The target is a tetratricopeptide repeat protein from Porphyromonas, possibly just one domain of it. The site is a mostly helical surface where leucines and isoleucines lie among charged side chains, and the binder is a nanobody, numbered sequentially rather than by an antibody scheme. All structures and binding outcomes here were computed, not measured.

Target sequence: MKAAYKAHYLSDGKNAKSLSIIVELLLLSGKAQEAKELLDRATNGGEGALLFWRALSTLAEGQRKEGIEQLSQWAKGGSPDLTLLAKLQLLSPYGYSTSDQSLIKDIIYSKE

Starting nanobody: EVQLVESGGGLVQAGGSLRLSCVASGITVETEALAWYRQPPGNERDWVATIYGDVAAYADSVKGRFTVSRDNAKNTLYLQMNSLEPEDTATYYCWDIFRAIWGQGTLVTVSS

Backbone model:
């Protein structure tokens, strides 16, 4: 019986940083589905700091309502790094204009 | 049973090169998210590099000097380390991100 190898809780915060970099590279490469799949498999349904990158991946796949809800949940978190909102520009190749990105920011700032 | 076995460590002079190997069983290296970490003597484990799909990411301290890759036919992850510095002295670990499993580590000592 190999139950013990599941007992190791995932990596510390350093793994979250490396996953953020990989997701950014996948999105830049037009691979939104792969970015979403990586996050689904690596985090088992959500991690505070990674919720931003999950939201971007959701938006990049065209799930606008769900992605905005995920961004709102991220922004309501204990200490969201709002400088990450500049990364919404990664969505430009996925059909989000500069105006769309600004609207998304306005929605996020108005939701508390 | 999932196992990761590192090898290739040793004593090397500054400026030298080493290639580390991580032979995997119970998983398929081609489709896993895999990383290298290192633990300097008396310190915490630090992230070195991650590979998933066609993308790889590196810690700033090793960027340009280290390359992560894999050989799918041998089910093996590699870390090519060039221009080694004494600060690279550490035990190097292979990490399976999805399974949360560490290898046993391989020691690299870089002398000045």
């Amino acid at each position: 019986m190999k139950a013990a190898y599941k007992a190791h809780y995932l990596s510390d915060g350093k793994n979250a940083k490396s996953l953020s970099i990989i997701v950014e590279l996948l999105l830049l490469s037009g691979k939104a589905q792969e970015a979403k799949e990586l996050l689904d498999r690596a985090t088992n349904g959500g991690e505070g700091a990674l919720l931003f990158w999950r939201a971007l991946s959701t938006l990049a796949e065209g799930q606008r309502k769900e992605g905005i809800e995920q961004l709102s949940q991220w922004a309501k978190g204990g200490s969201p790094d709002l400088t990450l909102l500049a990364k919404l520009q990664l969505l430009s190749p996925y059909g989000y204009s500069t105006s769309d990105q600004s609207l998304i920011k306005d929605i996020i700032y108005s939701k508390e | 049973e999932v196992q990761l076995v590192e090898s290739g460590g040793g004593l090397v002079q500054a400026g030298g090169s080493l290639r580390l190997s991580c032979v995997a069983s119970g998983i398929t290296v081609e489709t896993e998210a895999l990383a290298w970490y290192r633990q300097p003597p008396g310190n915490e484990r630090d992230w070195v590099a991650t590979i998933y799909g066609d993308v790889a990411a590196y810690a700033d301290s090793v960027k340009g000097r280290f390359t992560v890759s894999r050989d799918n036919a041998k089910n093996t992850l590699y870390l090519q380390m060039n221009s080694l510095e004494p600060e690279d002295t550490a035990t190097y670990y292979c990490w399976d991100i999805f399974r949360a499993i560490w290898g046993q580590g391989t020691l690299v000592t870089v002398s000045s």

## Variant 1: p.Val55Phe

The p.Val55Phe variant seemed, in the prediction, to bind far less strongly than the starting design, the initial running best. Val55 in CDR2 had rested against the target's Leu25 and Leu26, whereas the mutant could not be placed reliably. A phenyl ring was probably too bulky for that spot.

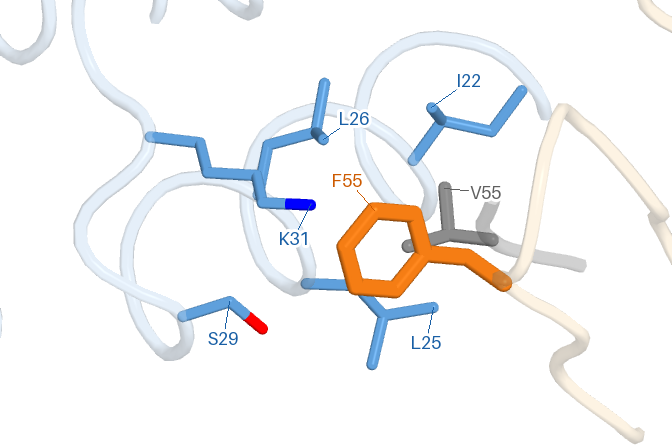
p.Val55Phe near Leu25, Leu26 and Lys31, with the old side chain gray, the new one orange and target residues blue. The close-ups each come from a single predicted structure, whose polar contacts are dashed; the text follows the consensus of the predictions, so the two can differ.

## Variant 2: p.Ala56Ile

With p.Ala56Ile, predicted binding suffered badly. Ala56 in CDR2 had only grazed the target's Ile22 and Leu25. Isoleucine might have filled out that contact, but no dependable complex emerged, perhaps because its branched side chain disturbed the loop.

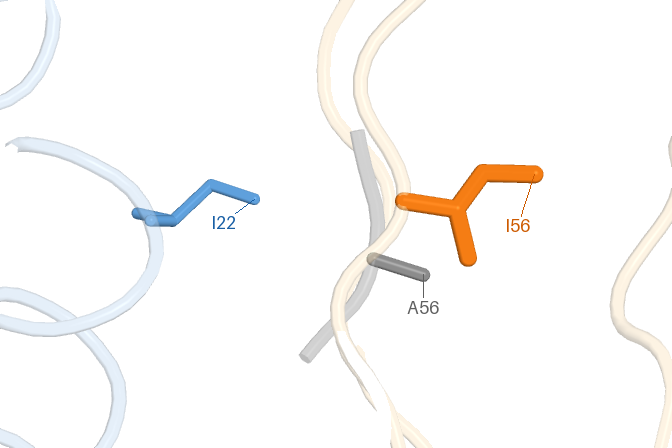
p.Ala56Ile beside the target's Ile22.

## Variant 3: p.Thr31Lys + p.Ala33Ser

The p.Thr31Lys + p.Ala33Ser variant was predicted to bind much worse. In CDR1, Thr31 had brushed the target's Arg41 and Ala33 its Leu38; afterwards the binding mode was uncertain. A positive charge near arginine or a hydroxyl near leucine could each have been unfavorable.

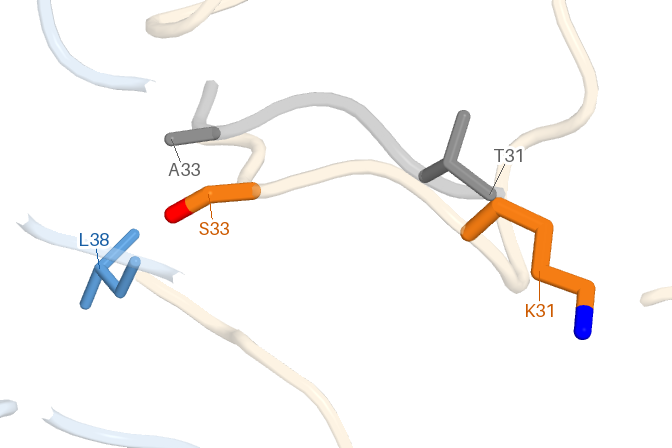
p.Thr31Lys + p.Ala33Ser with the target's Leu38.

## Variant 4: p.Asp54Ser + p.Phe98Tyr

When p.Asp54Ser + p.Phe98Tyr was introduced, the computed verdict was severe impairment. Asp54 in CDR2 had formed a salt bridge with the target's Lys31, and Phe98 in CDR3 had lain against Leu38, Arg41 and Ala42. The variant, which had no convincing pose, both removed a charge and put a hydroxyl into a largely nonpolar contact, so either could have been responsible.

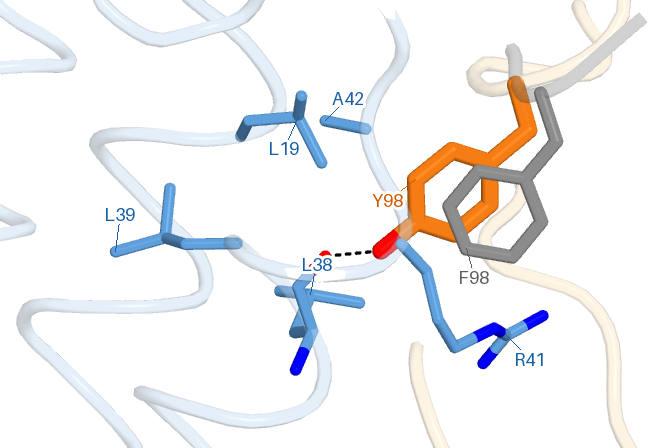
The p.Phe98Tyr mutation near the target's Leu38, Arg41 and Ala42.

## Variant 5: p.Tyr52Met

Per the model, binding after p.Tyr52Met moved sharply downward. Tyr52 in CDR2 had spanned the target's Leu26 and Leu38, and methionine gave no trustworthy arrangement. A flexible chain may have been a poor substitute for a broad, rigid ring.

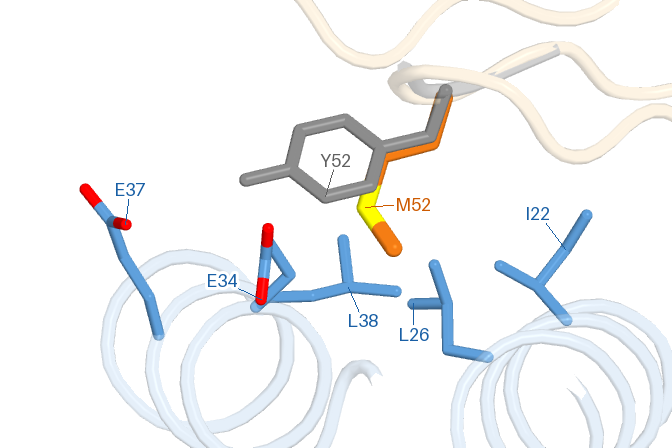
p.Tyr52Met laid onto the earlier pose, near the target's Ile22, Leu26 and Leu38.

## Variant 6: p.Asp54Gln

The p.Asp54Gln variant appeared far weaker than the running best in the model, and its position on the target was unresolved. Glutamine can hydrogen-bond but is longer and neutral, so it presumably could not reproduce Asp54's pairing with the target's Lys31.

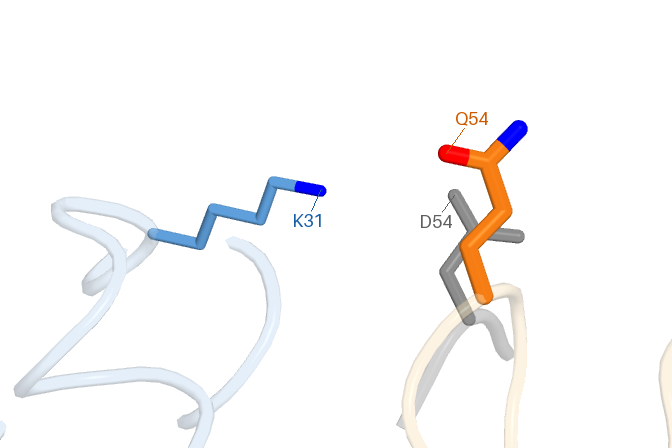
p.Asp54Gln beside the target's Lys31.

## Variant 7: p.Tyr52Leu + p.Ala56Thr

For p.Tyr52Leu + p.Ala56Thr, predicted binding suffered heavily. No reliable contacts replaced those of Tyr52 with the target's Leu26 and Leu38, or Ala56's light touch on Ile22 and Leu25. Ring loss and branching at position 56 both echoed earlier variants, but their effects could not be separated.

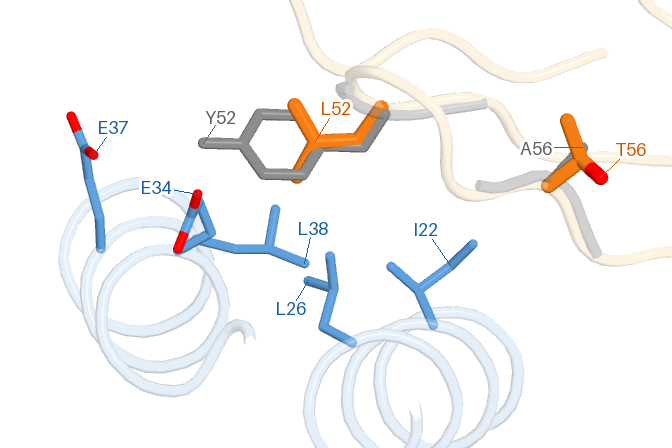
p.Tyr52Leu + p.Ala56Thr laid onto the earlier pose, near the target's Ile22, Leu26 and Leu38.

## Variant 8: p.Asp54Tyr

The p.Asp54Tyr variant was expected to bind much worse. A large neutral ring replaced the carboxylate facing the target's Lys31, and the complex became ill-defined. Together with the glutamine result, this suggested that a short acidic residue suited this loop as it then stood.

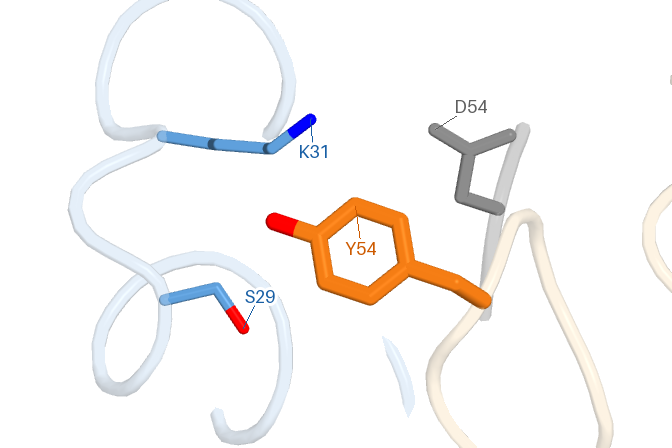
p.Asp54Tyr near the target's Ser29 and Lys31.

## Variant 9: p.Tyr52Phe + p.Ala100Lys

Once p.Tyr52Phe + p.Ala100Lys was introduced, the predicted verdict was improvement. Phe52 kept the ring's contacts with the target's Leu26 and Leu38 and added Glu34. In CDR3, Ala100 had made no consistent contact, whereas Lys100 hydrogen-bonded to the backbone of the target's Ala42. Nearby, the binder's Ile97 settled against Ala42, while its Trp95 lost contact with the target's Ser11.

Dropping the hydroxyl may have eased the ring's fit, and lysine had the reach to donate a hydrogen bond to a backbone carbonyl. Neither mutation was tried alone, so neither could take the credit. Both were carried forward in the new running best.

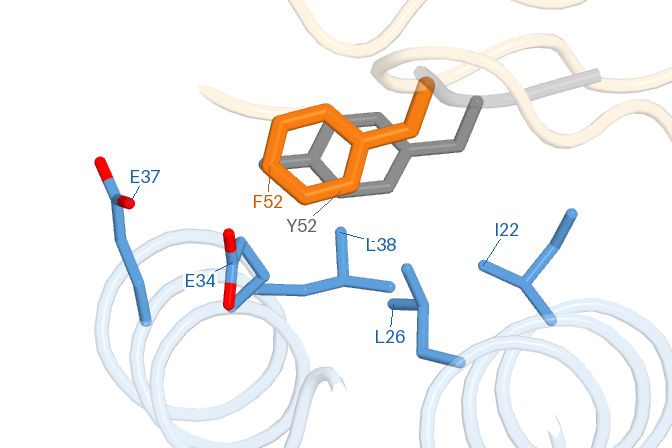
The p.Tyr52Phe mutation among the target's Leu26, Glu34 and Leu38.

## Variant 10: p.Phe98Met

Modelled binding after p.Phe98Met fell steeply relative to the new running best. Phe98 had covered the target's Leu38, Arg41 and Ala42, but the methionine variant found no secure placement. Hydrophobicity alone was apparently not enough.

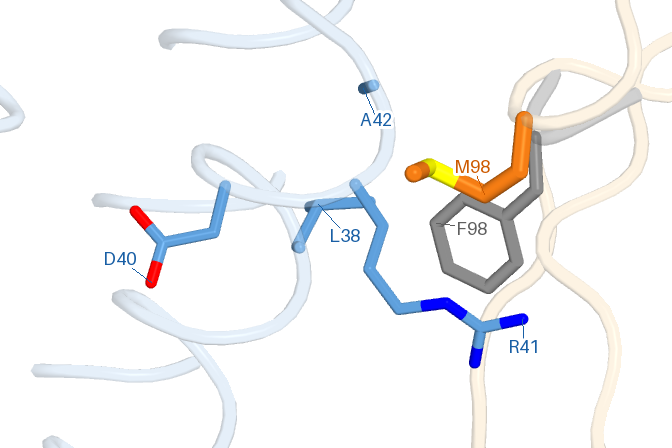
p.Phe98Met laid onto the earlier pose, near the target's Leu38, Arg41 and Ala42.

## Variant 11: p.Phe52Met

It seemed from the prediction that p.Phe52Met bound far less strongly than the running best. Phe52's packing against the target's Leu26, Glu34 and Leu38 gave way to an uncertain pose. Methionine had now fared poorly in place of both tyrosine and phenylalanine, pointing to the ring itself.

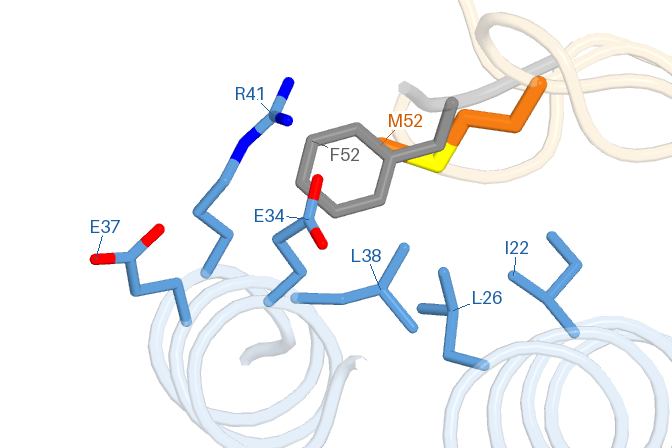
p.Phe52Met near the target's Leu26, Glu34 and Leu38.

## Variant 12: p.Phe52Gln

With p.Phe52Gln, computed binding suffered greatly, and no clear interface remained. Glutamine removed the ring and offered a polar amide to the target's Leu26 and Leu38, whose side chains cannot satisfy hydrogen bonds.

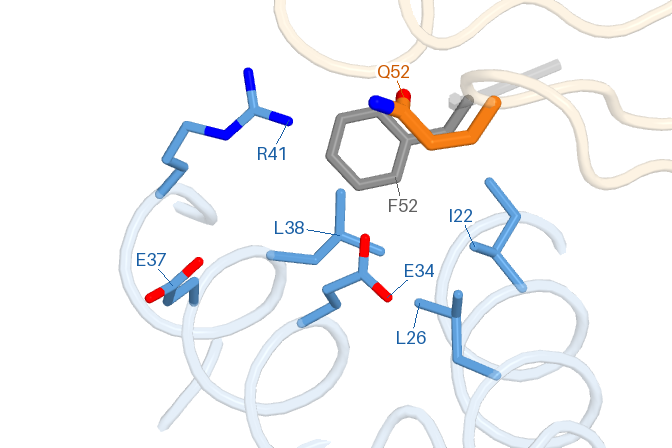
p.Phe52Gln near the target's Leu26, Glu34 and Leu38.

## Variant 13: p.Phe52Leu

The p.Phe52Leu variant was predicted to bind much worse. Leucine kept the position nonpolar, yet the model could not settle on a complex. It probably lacked the reach and flat face needed to cover the target's Leu26, Glu34 and Leu38.

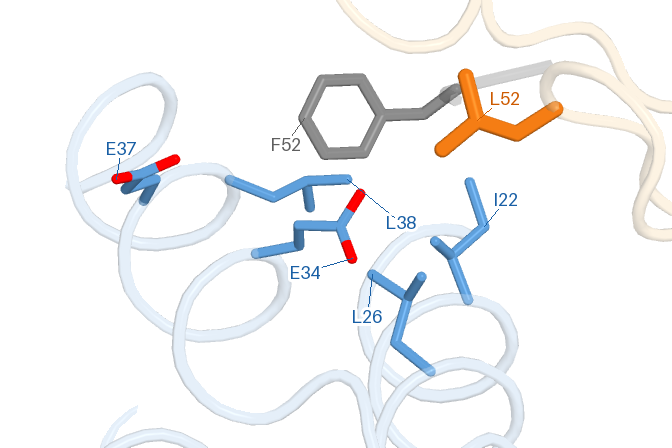
p.Phe52Leu near the target's Leu26, Glu34 and Leu38.

## Variant 14: p.Ala33Val + p.Phe98Pro

For p.Ala33Val + p.Phe98Pro, the model's verdict was major impairment, with no credible pose. Ala33 and Phe98 had both met the target's Leu38, the former only lightly. Valine may have crowded that spot, or proline may have done the damage by removing the ring and constraining CDR3.

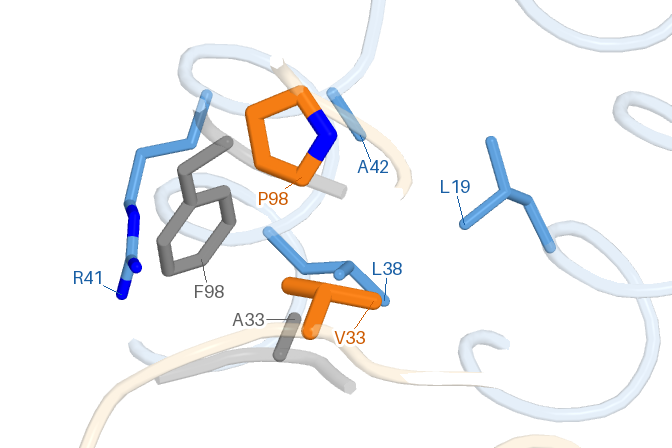
p.Ala33Val + p.Phe98Pro near the target's Leu38, Arg41 and Ala42.

## Variant 15: p.Lys100Phe

Per the model, p.Lys100Phe sent binding far downward and left the pose in doubt. Phenylalanine's side chain could not replace Lys100's hydrogen bond to the target's Ala42 backbone. The starting design had bound in the model with alanine here, so the ring's bulk may also have mattered.

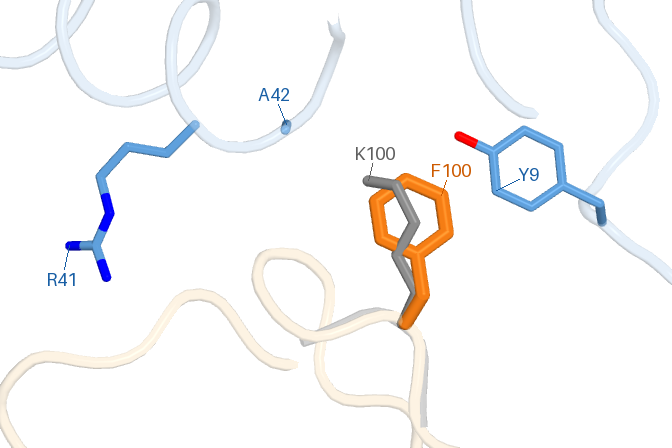
p.Lys100Phe laid onto the earlier pose, near the target's Tyr9, Arg41 and Ala42.

## Variant 16: p.Phe98Trp

The p.Phe98Trp variant looked far weaker than the running best in the prediction. It stayed aromatic but could not be positioned with confidence. The patch formed by the target's Leu38, Arg41 and Ala42 apparently fitted a phenyl ring more closely than a larger indole.

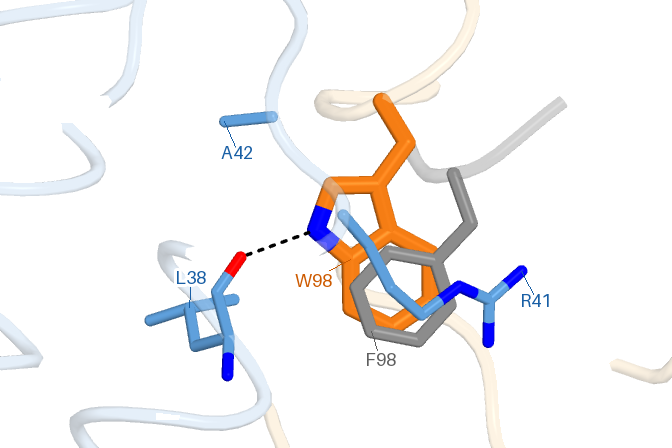
p.Phe98Trp near the target's Leu38, Arg41 and Ala42.

## Variant 17: p.Val55Thr

With p.Val55Thr, predicted binding improved. Threonine has nearly valine's shape, and it retained the packing on the target's Leu25 and Leu26 while adding a hydrogen bond to Lys31. That mixed character plausibly suited a position where nonpolar surface meets a charge.

The binder's Asp54 lost its salt bridge to Lys31, so that pairing was evidently dispensable in this setting. Phe52 also traded its contact with the target's Leu26 for one with Glu37. The mutation was kept.

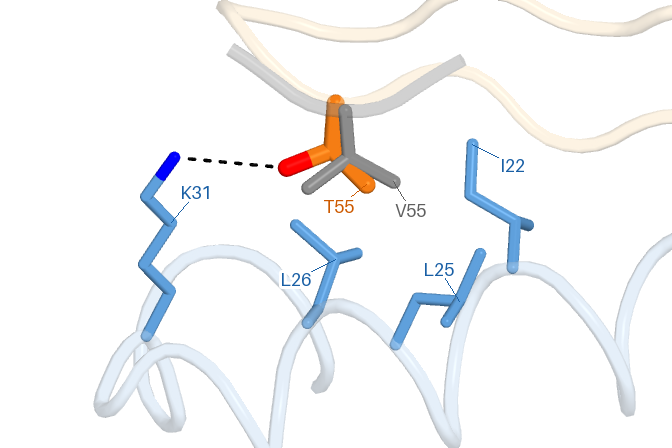
p.Val55Thr near the target's Leu25, Leu26 and Lys31.

## The overall best design

The best design was p.Tyr52Phe + p.Val55Thr + p.Ala100Lys. It was predicted to bind far better than the start, although its modelled interface was only moderately confident.

Final nanobody: EVQLVESGGGLVQAGGSLRLSCVASGITVETEALAWYRQPPGNERDWVATIFGDTAAYADSVKGRFTVSRDNAKNTLYLQMNSLEPEDTATYYCWDIFRKIWGQGTLVTVSS

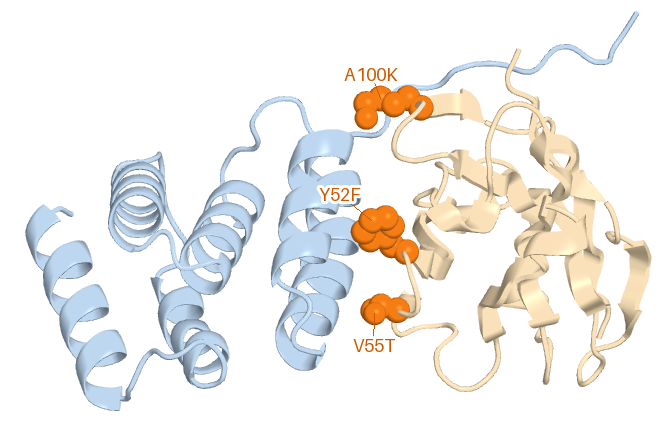
The final complex, with the target pale blue, the binder pale orange and the side chains that differ from the start as orange spheres.

## What this target wants

The predictions favored two phenyl rings against the target's Leu38: binder Phe52, which also met Glu34 and Glu37, and Phe98, which also met Arg41 and Ala42. They favored a small, branched hydrogen-bonding residue at position 55, between the target's Leu25, Leu26 and Lys31. Lysine was preferred over phenylalanine at position 100, where it reached the Ala42 backbone.

Residues that were never mutated carried the rest of the modelled interface. The binder's Glu44, Arg45 and Asp46 held the target's Lys14, and its Trp47 lay on Ser18 and Ile21. Its Thr50 and Ala57 met the target's Ile22, its Ile97 met Ala42, and its Tyr37, Trp95 and Trp102 gathered around Leu10.

The predictions disfavored nonaromatic residues at binder position 52, every tested replacement of Phe98, and bulk at positions 55 and 56. Asp54 was best left alone, though its replacements were tried only alongside Val55. The CDR1 mutations appeared only in poorly performing pairs, so their individual effects remained unknown. Overall, the model favored preserving side-chain shape in the packed positions and adding hydrogen-bond partners at their edges.